# Side-chain replacements in a minibinder for a bAvd-like protein

A phenylalanine on one of the target's helices offers a broad, oily ring in a site that also holds small alanines and charged arginines. The target is a bAvd-like domain-containing protein from Alphaproteobacteria, and the binder is a 71-residue minibinder that meets it with two helices and the loop between them.

Target sequence: MIVRDDNSATEALAIVEKYEAFVTYLYPILQNSPRKHGVLRDTVLAQMFTPIGGLYHAAKSRQISRLFAIDAEFATLRALLRFLARGEIKILTPHQHVTALALLAQPGGMLNAWQKKLAASGTNRVPHAAGVRKGEAGQ

Starting binder sequence: NDDDEDEEREQEIYKILQEMAENFEIVIDAMQQVIDSDDYSDEVKKALFDLKLEMQNKRDNVRIKMPAVLQ

Folding the sequences together gives this model.
């Protein structure tokens, strides 16, 4: 089997597909929120769509720093979701909050796995192979 | 040649860190705007302020790393 450099495009596409499930779930809930929450709603919408472009840029550049930026965007979304679920706000019911977190966790885990792959290949690679160099510091 | 590549990588990383900080700023400003709208109780405004502080801390942590990337 030939696995090639287009792994990054495949990784990004797979993550985007899972992330779209989160977007599809959350979008109508935000659109049905009361008008007085307009600034909050617009902020969450903007943050919700930002990761998609970033994922495609990361596939193209293969820069691990872009994955860290996307991870920060997911963290921001989790913080906003907690706020949307507060009792006075109630844009998300408790069930919707748990569901949204579960839907976001799937692409979040895939992103973490991708970060680990890039860190392993993008380390200053002393061509050190086994990595069992932890066998002894005396190298 | 390798030095040019390293310098280009460092500049790209710096740009990415700048973009992260700017995105946190967008959220910070939005939270302040919601606080200022006076549409919410004092309890909700405090929670908004706490979220704003969380975002400020994340932005500041990114900004601390920016000079090290350029050196």
């Amino acid at each position: 089997m030939i696995v090639r450099d287009d792994n990054s495009a495949t990784e990004a596409l797979a993550i985007v597909e899972k992330y779209e499930a989160f977007v599809t779930y959350l979008y109508p809930i935000l659109q049905n929120s009361p008008r007085k929450h307009g600034v909050l709603r617009d902020t969450v919408l903007a943050q919700m769509f930002t990761p998609i472009g970033g994922l495609y840029h990361a596939a193209k550049s293969r820069q691990i720093s872009r994955l860290f930026a996307i991870d920060a965007e997911f963290a921001t979304l989790r913080a906003l979701l907690r706020f949307l679920a507060r009792g006075e706000i109630k844009i998300l019911t408790p069930h919707q909050h748990v569901t949204a977190l579960a839907l976001l966790a799937q692409p979040g885990g895939m992103l973490n796995a991708w970060q680990k792959k890039l860190a392993a290949s993008g380390t200053n690679r002393v061509p050190h192979a086994a990595g069992v160099r932890k066998g002894e510091a005396g190298q | 040649n390798d030095d040019d590549e390293d310098e280009e990588r460092e500049q790209e990383i710096y740009k990415i860190l700048q973009e992260m900080a700017e995105n946190f700023e967008i959220v910070i400003d939005a939270m302040q705007q919601v606080i200022d709208s006076d549409d919410y109780s004092d309890e909700v405004k405090k929670a908004l302020f706490d979220l704003k502080l969380e975002m400020q801390n994340k932005r500041d942590n990114v900004r601390i790393k920016m000079p090290a990337v350029l050196q």

Every structure and binding effect here is predicted by computer, with nothing measured. Each round alters the incumbent, meaning the best design so far.

## M31I

Met31, in the binder's first helix, lightly brushes the target's Leu40, Thr43 and Leu80. Would the binder lose grip with isoleucine there?

Yes, its predicted grip loosens, and the starting design remains the incumbent. The variant cannot be placed reliably on the target. Isoleucine branches close to the backbone and may fit poorly where flexible methionine can bend.

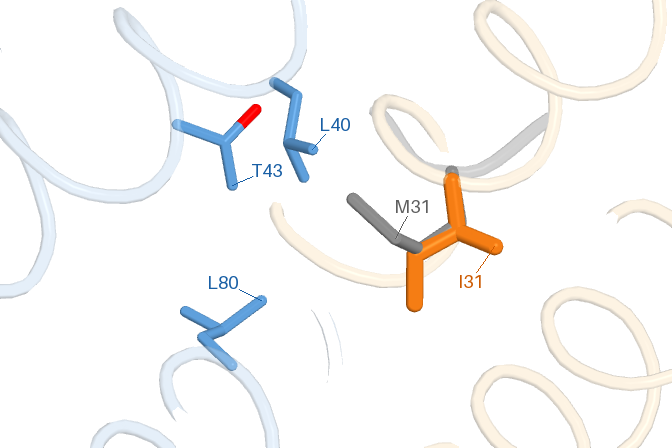
M31I beside target Leu40, Thr43 and Leu80, with the old side chain gray, the new one orange and target residues blue. Throughout, dashed lines are the polar contacts of just the one model drawn; only those that persist from model to model count as bonds in the text.

## A30P and M31I

Binder Ala30 rests against target Thr43, which Met31 also grazes. Does proline at 30, together with isoleucine at 31, push affinity up or down?

Down, and steeply, in the prediction, with no dependable bound structure. The pair fares worse than M31I alone, so proline probably adds harm of its own: it lacks the backbone amide hydrogen that a helix needs.

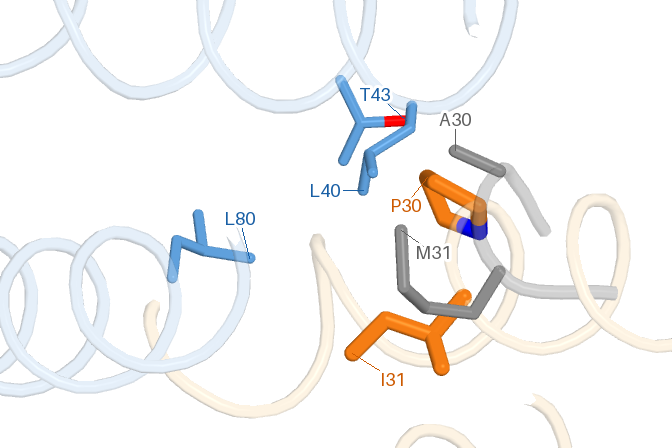
A30P and M31I with target Leu40, Thr43 and Leu80.

## Q33G

Gln33, late in the binder's first helix, lies against target Val39. Does glycine make a better, worse or equivalent binder?

A worse one, as modelled, and its placement is uncertain. Glycine removes the side chain that covered Val39 and makes the backbone more flexible, either of which could account for the loss.

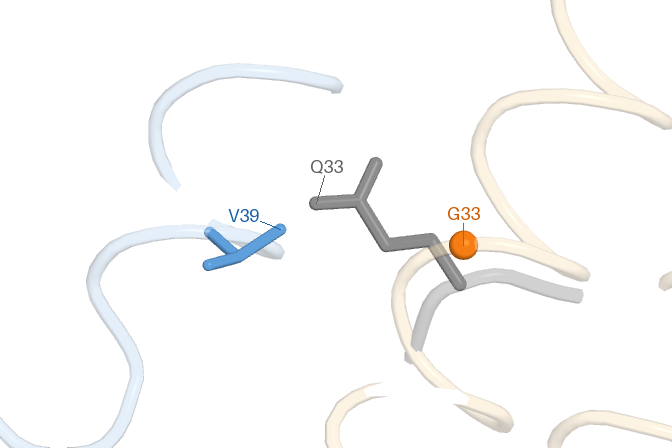
Q33G with target Val39.

## E12I

Glu12, in the binder's first helix, leans on target Gln63 and forms a salt bridge with target Arg66. Would isoleucine loosen the hold?

Yes, the computed hold weakens. No trustworthy complex emerges to show why, but a bulky, branched hydrophobic group may be unwelcome beside these polar residues.

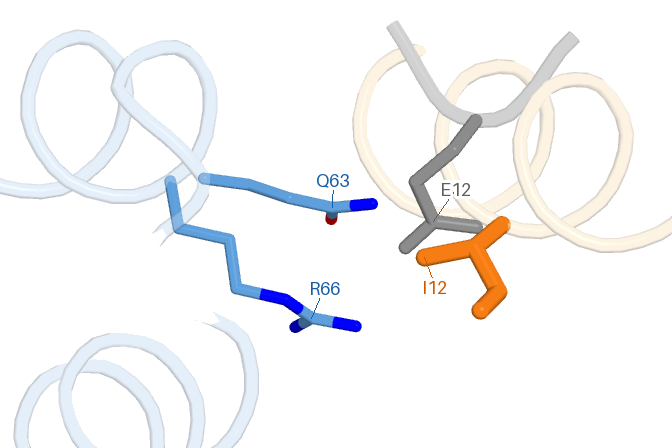
E12I with target Gln63 and Arg66.

## R9T

Arg9, early in the binder's first helix, only grazes target Gln63. Which way does threonine move affinity?

Up, according to the prediction, and R9T joins the incumbent. Thr9 makes faint contact with the target's Gln63 and Arg125, too little to explain the gain. Removing a positive charge near Arg125 may relieve some repulsion.

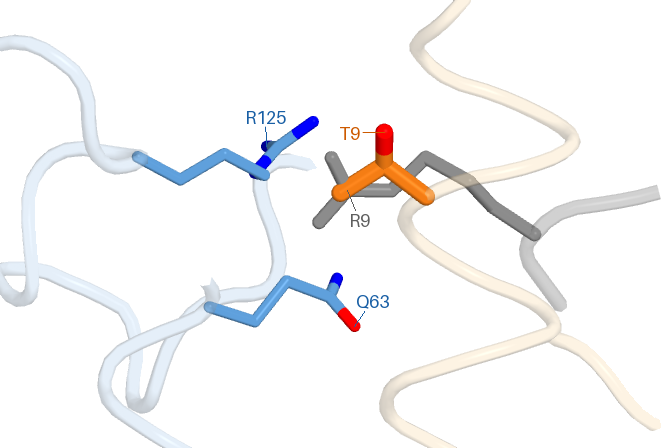
R9T with target Gln63 and Arg125.

## A30E and S41D

Binder Ala30 sits against target Thr43, while Ser41, in the binder's loop, hydrogen-bonds to target Glu88 through both backbone and side chain. Is a binder with glutamate at 30 and aspartate at 41 better, worse or equivalent?

It is predicted to be far worse, and its bound arrangement is unresolved. Glutamate may crowd Thr43, and aspartate may repel Glu88, but the two effects cannot be separated.

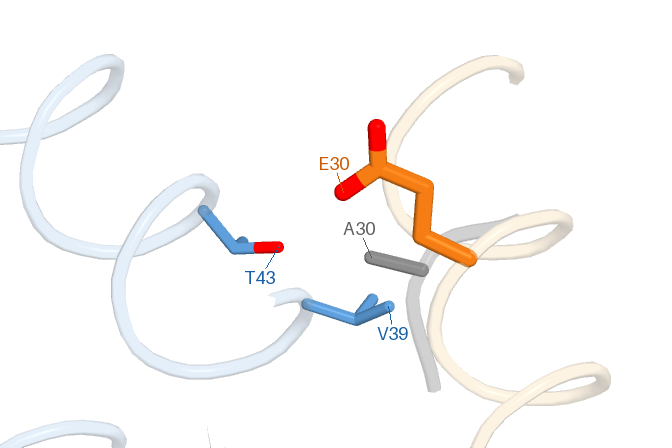
A30E, overlaid on the earlier design's pose, with target Val39 and Thr43.

## F24H and S41N

Phe24, midway along the binder's first helix, skims the target's Ala72 and Thr76, and binder Ser41 bonds to target Glu88. Would histidine at 24 and asparagine at 41 cost grip?

Yes, a great deal of predicted grip, and the model offers no reliable placement. Histidine's smaller, more polar ring may suit this surface poorly, or asparagine may fail to reproduce serine's bonding geometry. Either replacement could be responsible.

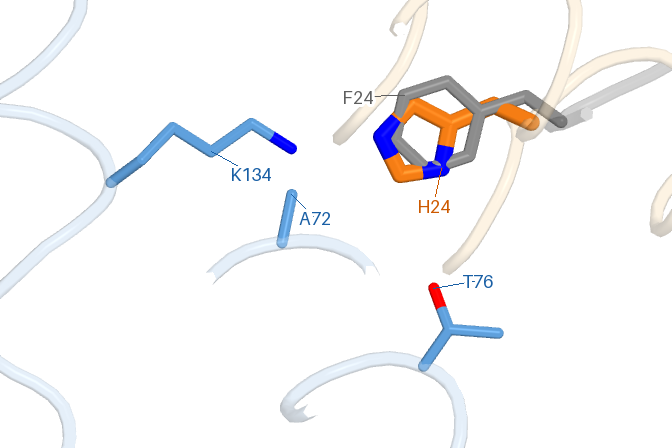
F24H with target Ala72, Thr76 and Lys134.

## M31H

In the incumbent, Met31 lightly touches the target's Leu40 and Leu80. Does histidine raise or lower affinity?

It lowers computed affinity sharply, leaving no credible picture of the new contacts. A rigid, polar ring is probably a poor partner for leucines. Since isoleucine also loses here, the position seems to need flexibility as well as hydrophobicity.

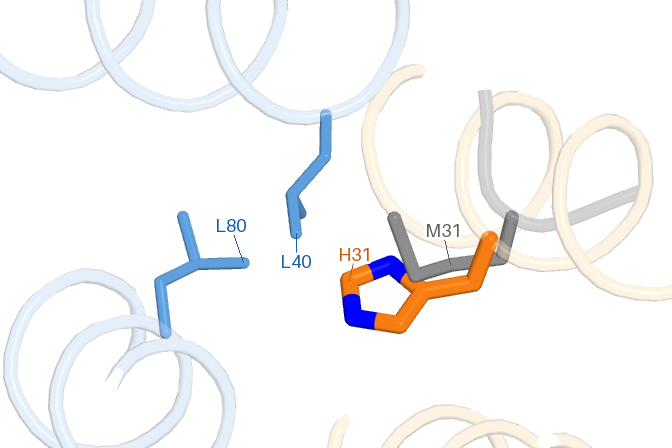
M31H with target Leu40 and Leu80.

## E19V

Glu19, in the binder's first helix, forms a salt bridge with target Arg66. How does valine compare: better, worse or equivalent?

Far worse, by prediction. Val19 keeps no lasting contact with the target. Short and uncharged, it cannot pair with arginine, which suggests that this salt bridge matters, although valine's weaker preference for helices may contribute.

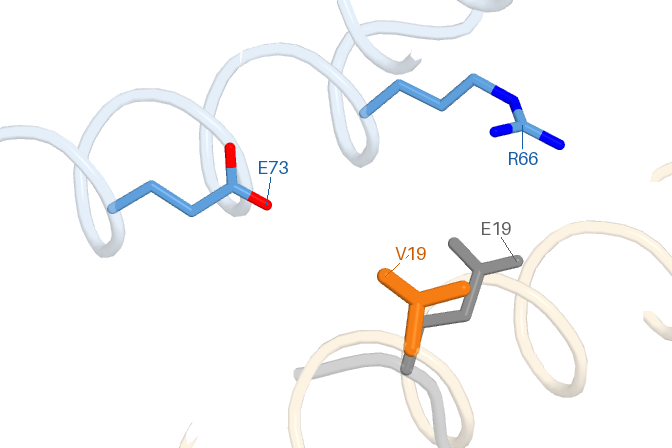
E19V with target Arg66 and Glu73.

## I13N and M55S

Ile13, in the binder's first helix, brushes the target's Gln63, Ser65 and Arg125, and Met55, in its second, brushes target Thr76. Would asparagine at 13 and serine at 55 slacken the grip?

Yes, the modelled grip slackens greatly, with no well-defined complex. Such light contacts do not explain so large a loss. Both replacements trade hydrophobic side chains for polar ones and might disturb the binder's own packing, but neither is tested alone.

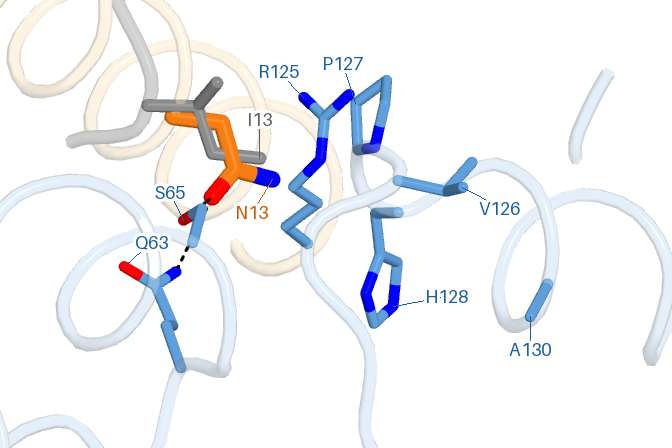
I13N with target Gln63, Ser65, Arg125, Val126, Pro127, His128 and Ala130.

## L48A

Leu48, in the binder's second helix, presses against the ring of target Phe83. Does alanine send affinity up or down?

Up, by a large predicted margin, and L48A is carried forward with R9T. Ala48 still meets Phe83, and binder Met31 now settles against the ring too, while binder Val34 loses its contact with target Val39. The smaller side chain probably lets the ring nestle between the two binder helices.

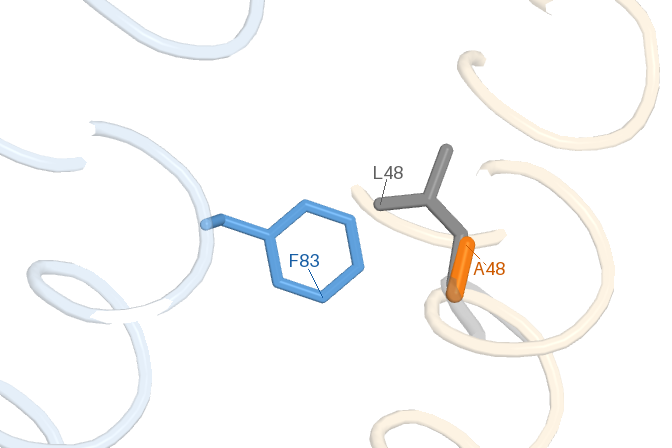
L48A with target Phe83.

## N23S and S41R

Asn23, in the incumbent's first helix, grazes the target's Gln47, Thr50 and Glu73, and binder Ser41 still bonds to target Glu88. Do serine at 23 and arginine at 41 give a better, worse or equivalent binder?

A much worse one, as computed. Ser23 skims the target's Gln47, Glu73 and Thr76, while Arg41 finds no stable partner. The binder shifts, bringing its Met20, Phe24 and Val44 against target Ala72, Thr76 and Ile89, respectively. However, its Val27 leaves target Gln47, and its Glu43 loses a salt bridge to target Arg86. Losing the Glu88 bonds is a plausible cause, though N23S may share the blame.

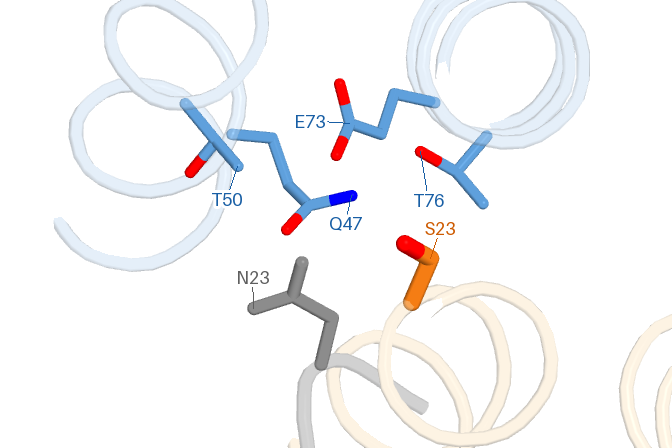
N23S with target Gln47, Thr50, Glu73 and Thr76.

## A48I

Binder Ala48 sits against target Phe83. Would grip be lost with isoleucine in its place?

Yes, predicted grip falls heavily, and alanine stays. The variant has no convincing placement, but both leucine and isoleucine trail alanine by a wide margin, suggesting that room beside the ring is limited.

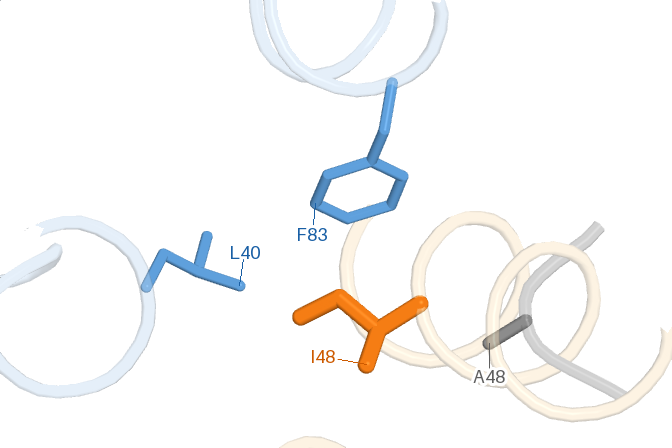
A48I with target Leu40 and Phe83.

## D29S

Asp29, in the binder's first helix, has no persistent contact with the target. Does serine move affinity up or down?

In neither direction, it seems from the prediction, so the incumbent keeps aspartate. The binder's pose shifts, but Ser29 also finds no regular partner, which probably explains the tolerance.

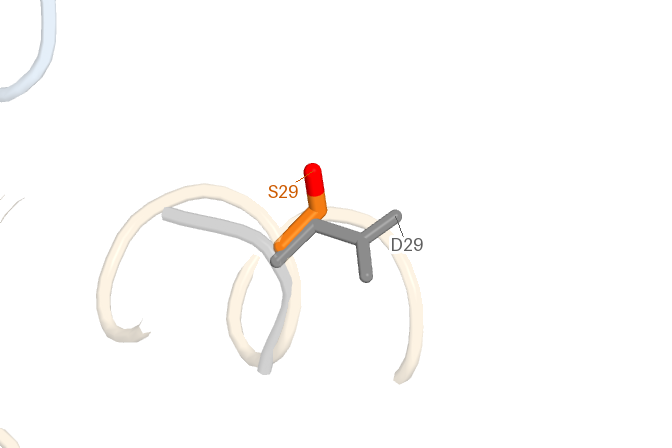
D29S, with no target residue near enough to be drawn.

## E12A

Binder Glu12 lies against target Gln63 and pairs with target Arg66. Is alanine better, worse or equivalent?

About equivalent, as modelled, and the incumbent keeps glutamate. Ala12 merely grazes Gln63 and has no salt bridge, so that bridge appears dispensable. The loss with E12I therefore more likely reflects isoleucine's bulk or shape than the missing charge.

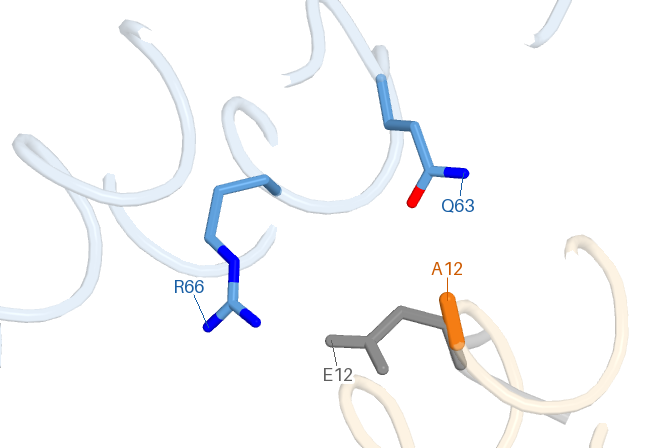
E12A with target Gln63 and Arg66.

## E10K and F24Y

In the binder's first helix, Glu10 has no settled target contact, and Phe24 skims the target's Ala72 and Thr76. Would lysine at 10 and tyrosine at 24 loosen the grip?

No, the predicted grip tightens, and both enter the incumbent. Lys10 lies against target Pro127, Tyr24 keeps the same light contacts, and binder Glu12 gains a hydrogen bond to target Ser61. Lysine's long hydrocarbon stem may suit the proline ring, while tyrosine preserves a large aromatic side chain, but neither can be credited separately.

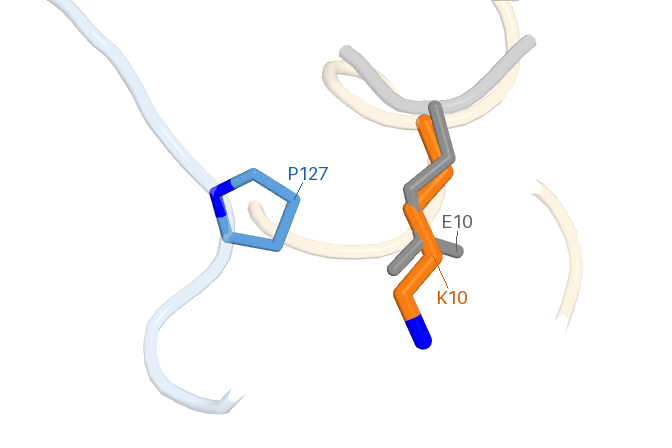
E10K with target Pro127.

## R9T, E10K, F24Y and L48A together

Which design ranks highest overall? The one carrying these four replacements, which is predicted to bind far better than the start and has a confidently modelled interface.

Final binder sequence: NDDDEDEETKQEIYKILQEMAENYEIVIDAMQQVIDSDDYSDEVKKAAFDLKLEMQNKRDNVRIKMPAVLQ

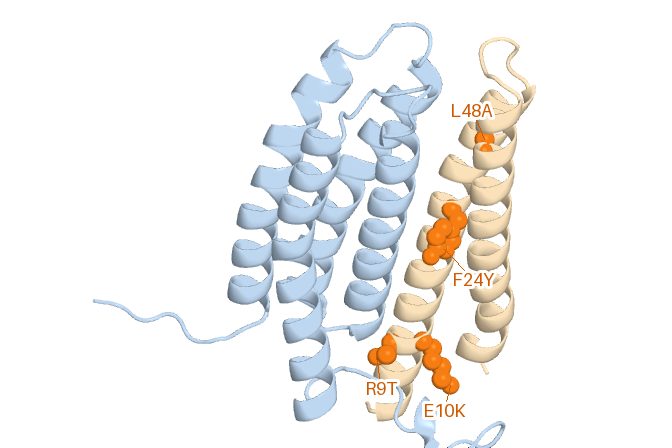
The whole final complex, with the target pale blue, the binder pale orange and the side chains that differ from the start as orange spheres.

## What does this target want from a binder?

The predictions favor a hydrophobic cradle with room for target Phe83, formed by the binder's Met31, Val44, Ala47 and Ala48. Position 48 does best small, and position 31 flexible and nonpolar. Along the first helix, the binder's Ile16, Met20, Val27, Ala30, Gln33 and Val34 extend the packing over the target's Ser65, Ala69, Gln47, Thr43, Val39 and Leu40, respectively, though most of these positions are not varied.

Among polar contacts, the predictions favor an acidic residue at binder position 19, facing target Arg66, while the charge at position 12 seems optional. Around the loop, the binder's Tyr40, Ser41 and Glu43 pair with the target's His37, Glu88 and Arg86. Serine is the safest choice at 41, although every loss there involves a second replacement. Near the binder's N-terminus, Asp6, Thr9 and Lys10 gather around target Pro127, with threonine preferred over arginine at 9.

The predictions disfavor bulk at binder position 48, isoleucine or histidine at 31, isoleucine at 12, valine at 19, and helix-weakening residues such as proline at 30 or glycine at 33. On the weaker evidence of paired replacements, they also favor keeping position 30 small, a large aromatic ring at 24, and hydrophobic side chains at 13 and 55.